Student: The target is a molybdopterin oxidoreductase from the Terrabacteria group, perhaps only one domain of it, and the binder is a 78-residue minibinder.
Target sequence: MGEGTPVLLQTIVEFEGKGFFNPQMLDLRYVVPANRTTGMLYFRAGSTISSLVNVSILRNGQVLRYFPVAADSAIHVSLAIVEEHPAGTVLDVCVAGEGSGLLILDLGYLEV
Starting binder sequence: SMSAEELMKRIMQEMAKLYGGGGVSFEEEGPEEDDFYELEEEYNELMNEVDNMPGLSPEKKEVLKQILEDLMEQLKQR

In silico complex, binder last:
């Protein structure tokens, strides 16, 4: 596994939900560097929000994956590197839900 | 009947249950084959509910269907 460069994006977000049809973009953008290809290694989230939230990963503005997080819970999802994103791909994170609270995010990428 | 928000929440709750009951790790164990067949059956039922939900705007219907399709594809790739 030493043939790539891990890139870890971590943040704590104060989230105020506006409902599941009004997702909010987070300031957590990753752009695949020139001459690199990136795969997503894992997604981790912890939530103090008292109702379910959905965390979405966007690729170039279109939804790539959903990661629902139950109320007051934490999840860890291991992902295969088969999802390769070419140089210049923009990966964003959105959150939707009805509750408010803190959301801790930890996203792992592997640049090859 | 069920609102669009309630249907969305139900969809997300089912996914969270299959991935470890809303808080456990999904490391390499994901849904088993039996759970996958049950999920596909649930997906078909939810898709049908979206198609037949009275008073659902075309825009929200499209969003819900796209989410269901994306979630089902996501679970198959896992």
Every structure and binding effect we discuss is computed; none has been measured. The first design combines M8V and M12I in the binder's helix 1 with K60M in its helix 3. Is predicted binding gained or reduced?

Tutor: Reduced, by prediction, so the starting binder remains the incumbent. Two flexible methionines become branched side chains and a lysine loses its charge. Neither the incumbent nor this variant has a trustworthy modelled pose, so contacts can't explain the drop.

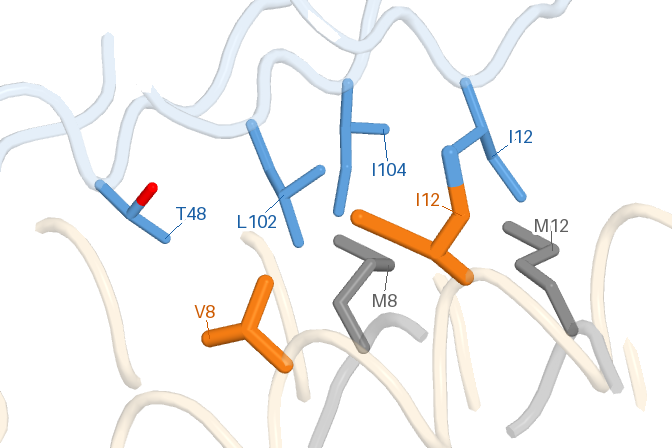
M8V and M12I near target residues T48, L102 and I104, with the old side chains gray, the new ones orange and the target blue, the old binder being laid onto the new pose. Each close-up shows one of several predicted models, with close polar atoms joined by dashes; the discussion ignores those that don't recur across predictions.

Student: What would you expect if E5F, in helix 1, and L64Y, in helix 3, were applied to the incumbent?

Tutor: Expect weaker binding, on the prediction, and no change of incumbent. Both mutations bring in large aromatic rings, and E5F also removes a negative charge. The pose is still too uncertain to say what either ring meets.

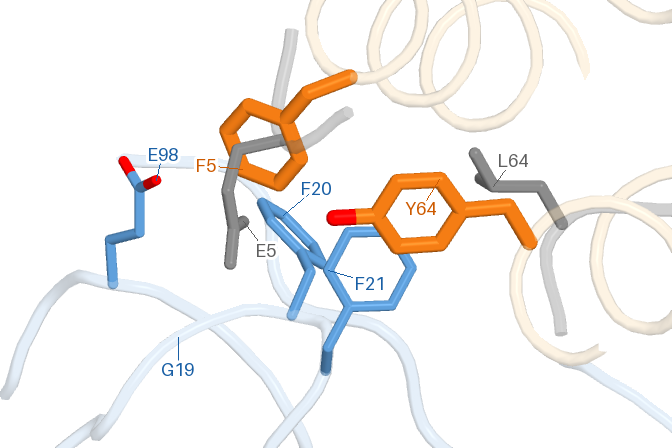
E5F and L64Y beside target residues G19, F20, F21 and E98.

Student: Next are M15I in helix 1, E27F in the loop before the next helix, and K60I in helix 3. Would they leave binding to the target unaffected?

Tutor: No, predicted binding drops, and the incumbent stays. Two charged residues turn hydrophobic here, while M15I swaps one greasy side chain for a branched one. No reliable contacts exist to show which mutation costs most.

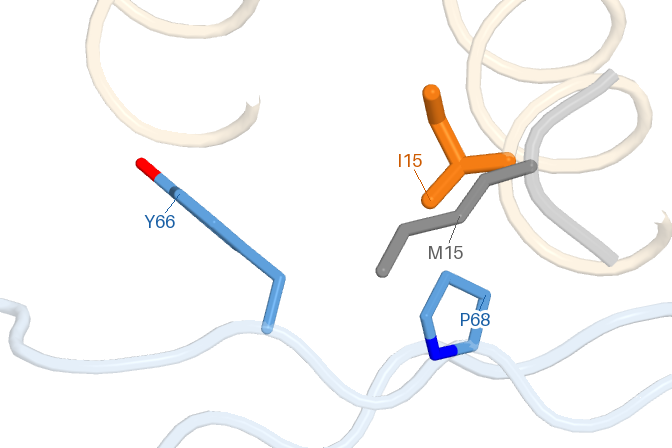
M15I beside target residues Y66 and P68.

Student: G22M and F26P both fall in the loop after helix 1. Is the pair likely to be harmful?

Tutor: Yes, likely harmful according to the prediction, so neither is kept. One possible reason is that F26P gives up an aromatic ring for a rigid proline, but without a dependable pose that is only a guess.

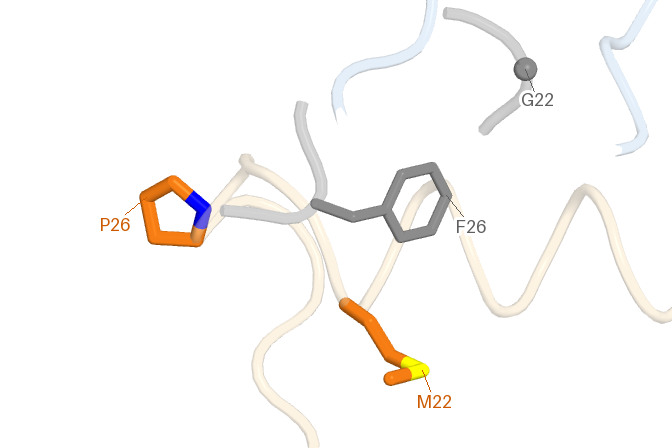
G22M and F26P with the old binder laid onto the new pose, where no target residue is close enough to be drawn.

Student: Are M8R and M15E in helix 1, together with Q74L in helix 3, deleterious to binding of the target?

Tutor: Yes, deleterious in the prediction; the incumbent is unchanged. M8R and M15E replace hydrophobic side chains with charged ones, which may suit a greasy surface poorly. Q74L goes the other way, and nothing separates the three effects.

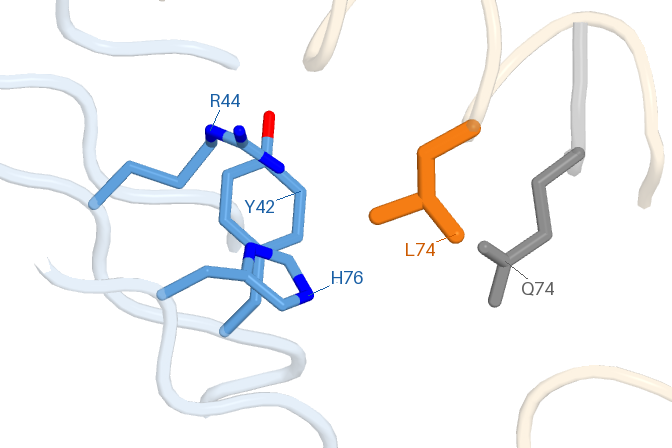
Q74L near target residues Y42, R44 and H76, with the old binder laid onto the new pose.

Student: Is the Q13W/G22N variant a stronger binder? Q13 is in helix 1 and G22 in the loop after it.

Tutor: No, it's predicted to bind about as well, and the incumbent is retained. A polar side chain becomes a big aromatic one, and a glycine gains a small polar group, with little net effect. The uncertain pose gives no reason why.

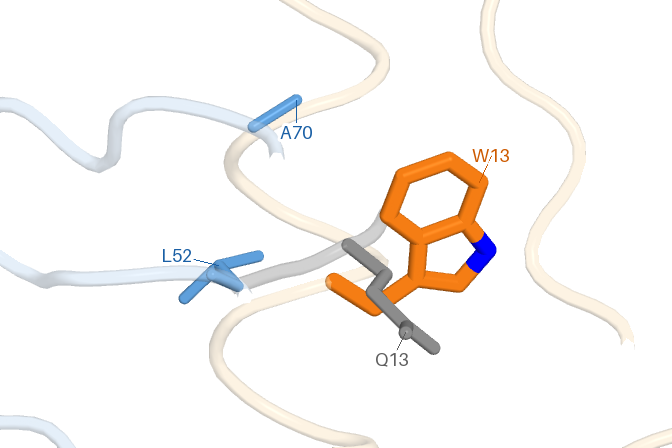
Q13W beside target residues L52 and A70.

Student: Is binding gained or reduced with F26Y in the loop and L71K in helix 3?

Tutor: Neither; the prediction is essentially unchanged, so the incumbent stands. F26Y keeps the ring and adds a hydroxyl, a mild change. L71K is more drastic, trading a greasy side chain for a positive charge, yet the pair shows no clear cost.

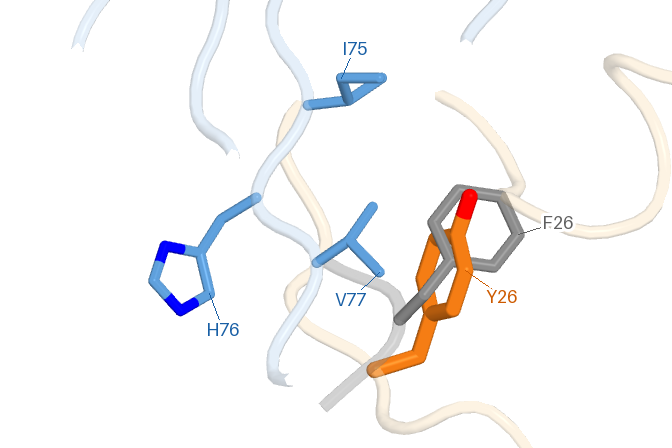
F26Y near target residues I75, H76 and V77.

Student: What would you expect from A4P, near the start of helix 1, with L71M in helix 3?

Tutor: Expect stronger binding, by prediction. This pair becomes the new incumbent, and its modelled pose is now confident. P4 rests against the target's F21, and M71 against the target's Y66. Hydrophobic contact with those rings may help, though the two mutations are never separated.

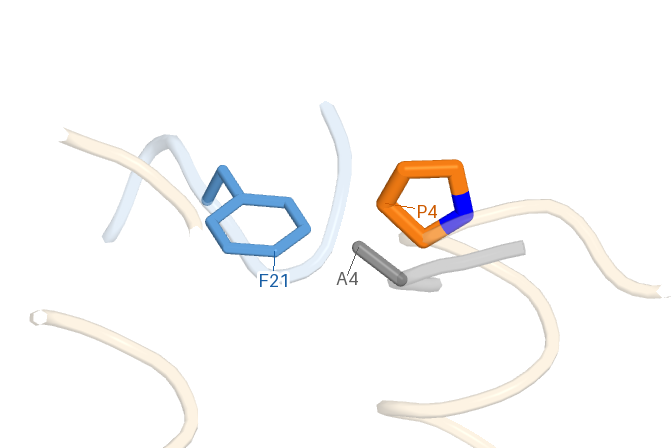
A4P beside target residue F21.

Student: On that new incumbent, would K60S in helix 3 and R78N at the chain's end leave binding unaffected?

Tutor: No, predicted binding drops, and both are discarded. In the incumbent, K60 lies against the target's F21, while R78 has no lasting contact. The variant loses its confident pose. Serine has neither lysine's length nor its charge, which may be why F21 is less well covered.

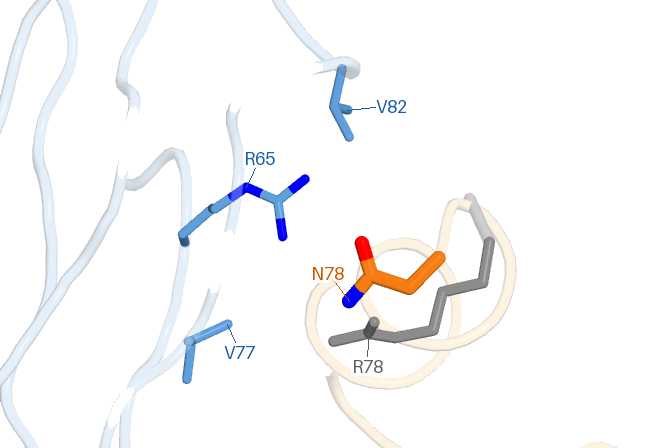
R78N near target residues R65, V77 and V82.

Student: I67R and Q77L are both in helix 3. Are they likely to be harmful?

Tutor: Yes, likely harmful in the model, so the incumbent holds. I67 sits against the target's Y66, and Q77 hydrogen-bonds to the target's R65. Arginine probably puts an unwelcome charge where a greasy side chain met a ring, but Q77L may contribute too.

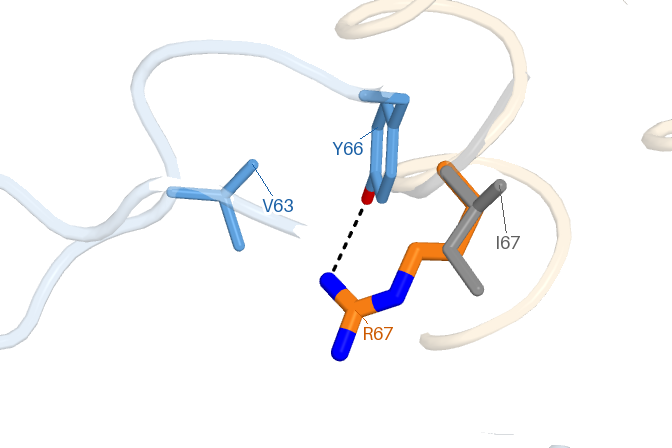
I67R beside target residues V63 and Y66.

Student: Is Y19K, late in helix 1, deleterious when joined by L64Q in helix 3?

Tutor: Yes, strongly deleterious by prediction; the incumbent is kept. Y19 packs against the target's P68 and V77, and L64 against its F21. Both mutations swap hydrophobic surface for polarity, a likely reason for the large loss, and the confident pose disappears.

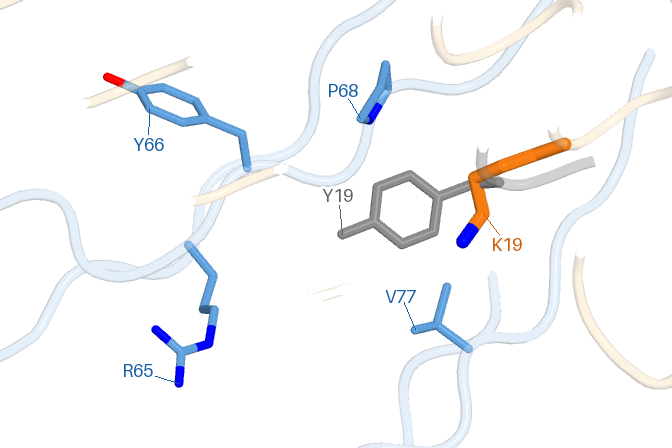
Y19K near target residues R65, Y66, P68 and V77.

Student: Is the variant with E5Q and Y19R in helix 1, plus E28I in the loop, a stronger binder?

Tutor: No, it's a far weaker binder in the prediction, and the incumbent survives. E5 leans on the target's F21, Y19 covers P68 and V77, and E28 makes no steady contact. Losing the tyrosine's ring again coincides with a large drop, though E5Q could share the blame.

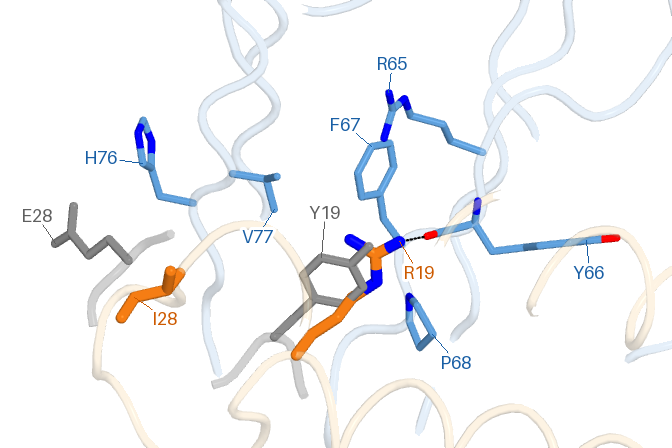
Y19R and E28I near target residues R65, Y66, F67, P68, H76 and V77.

Student: Is binding gained or reduced with K60M/M71F, both in helix 3?

Tutor: Reduced, the model predicts, so K60 and M71 stay. They touch the target's F21 and Y66 respectively, and the variant has no confident pose. Methionine is long but uncharged, so K60's charge may matter as well as its length; M71F clouds the test.

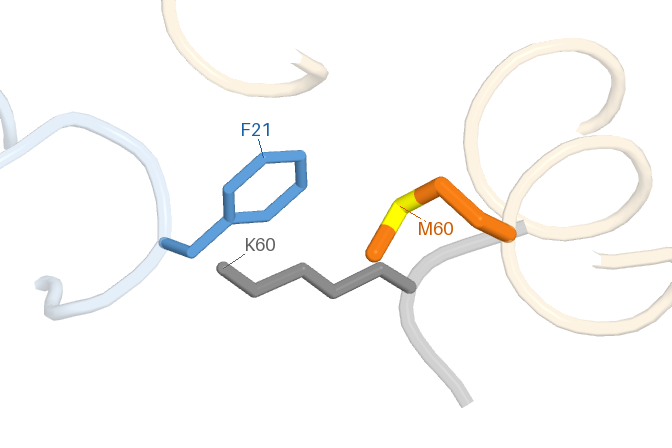
K60M beside target residue F21.

Student: What would you expect if Q74W, in helix 3, were applied with R78N?

Tutor: Expect roughly unchanged predicted binding, and the same incumbent. Q74 packs on the target's R65 and Y66 and hydrogen-bonds to Y66's backbone; W74 keeps only the R65 packing. D70 also loses its hydrogen bond to Y66, but Y19 gains one to Y66's backbone, which may compensate. R78N looks harmless here, so K60S is the likelier culprit in their earlier pairing.

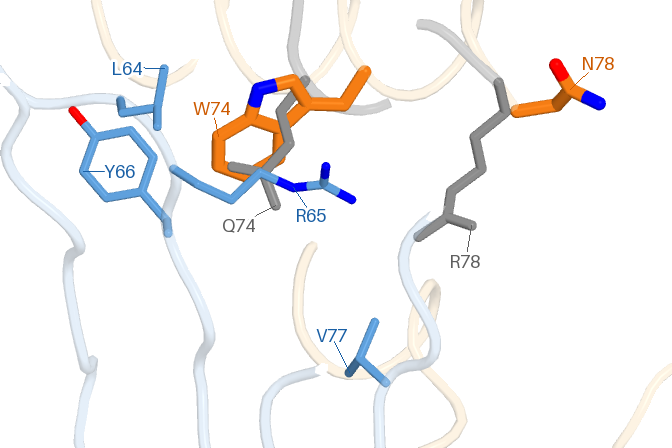
Q74W and R78N near target residues L64, R65, Y66 and V77.

Student: Would Q13I in helix 1, G21Y in the loop and Q77F in helix 3 leave binding unaffected?

Tutor: Yes, essentially unaffected, by prediction, and the incumbent remains. Q13 packs on the target's L52, but I13 makes only slight contact. Q77's hydrogen bond to R65 gives way to F77 grazing R65 and V82. G21 touches nothing steadily before or after. These contacts are probably peripheral.

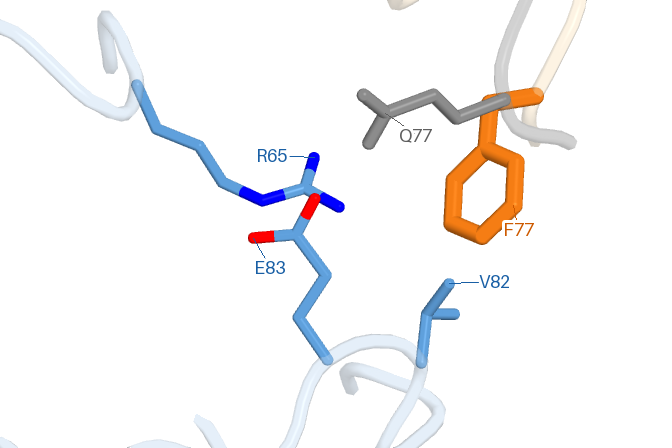
Q77F near target residues R65, V82 and E83.

Student: Is the combination of M12L in helix 1, G23E in the loop and I67V in helix 3 likely to be harmful?

Tutor: No, likely beneficial, and by a large predicted margin; it becomes the incumbent. L12 keeps M12's packing on the target's F20, L52, N54 and P68, and V67 still meets Y66. E23 has no steady contact. Nearby, Y19 now hydrogen-bonds to R65, while D70 packs on R65 and bonds to Y66's backbone. Q74 gives up its contacts with Y66. D70's negative charge beside positive R65 may help, but no single mutation can take the credit.

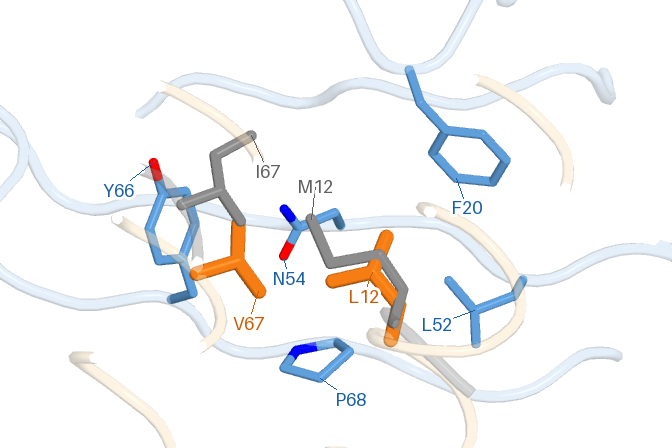
M12L and I67V beside target residues F20, L52, N54, Y66 and P68.

Student: Which design stands at the end, and what does it carry?

Tutor: The last incumbent is the overall best, with predicted binding far stronger than the start's. It carries A4P, M12L, G23E, I67V and L71M.
Final binder sequence: SMSPEELMKRILQEMAKLYGGGEVSFEEEGPEEDDFYELEEEYNELMNEVDNMPGLSPEKKEVLKQVLEDMMEQLKQR

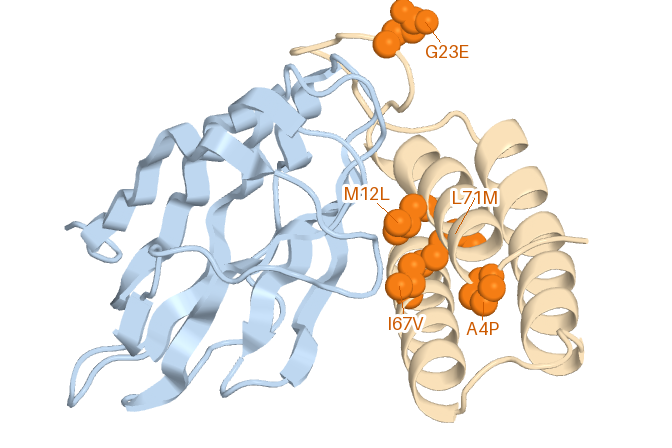
The whole final complex, with the target pale blue, the binder pale orange and the side chains that differ from the start shown as orange spheres.

Student: So what does this target want from a binder?

Tutor: The predictions favor two helices, 1 and 3, laid over a largely hydrophobic patch. Around the target's F20 and F21, they favor greasy side chains at P4, M8, V63 and L64, helped by E5 and K60. K9 adds a salt bridge to the target's E98. L12 fills the area around F20, L52, N54 and P68, while M15 and A16 also cover P68.

Student: And around R65 and Y66?

Tutor: There the model favors a mix. Y19 supplies a ring against F67, P68 and V77 and a hydrogen bond to R65. V67 offers a compact greasy contact to Y66, and D70 and Q74 provide polar partners for R65.

Student: What should I avoid?

Tutor: Avoid replacing Y19 with a positive charge: both attempts coincide with large predicted losses. Keep K60, since serine, methionine and isoleucine all appear in weaker designs, and be wary of polar or bulky aromatic replacements for L64 and of a charge at position 67. All these changes came with others, so the blame stays shared. Positions 13 and 78 look more forgiving, as does 77, where phenylalanine is tolerated.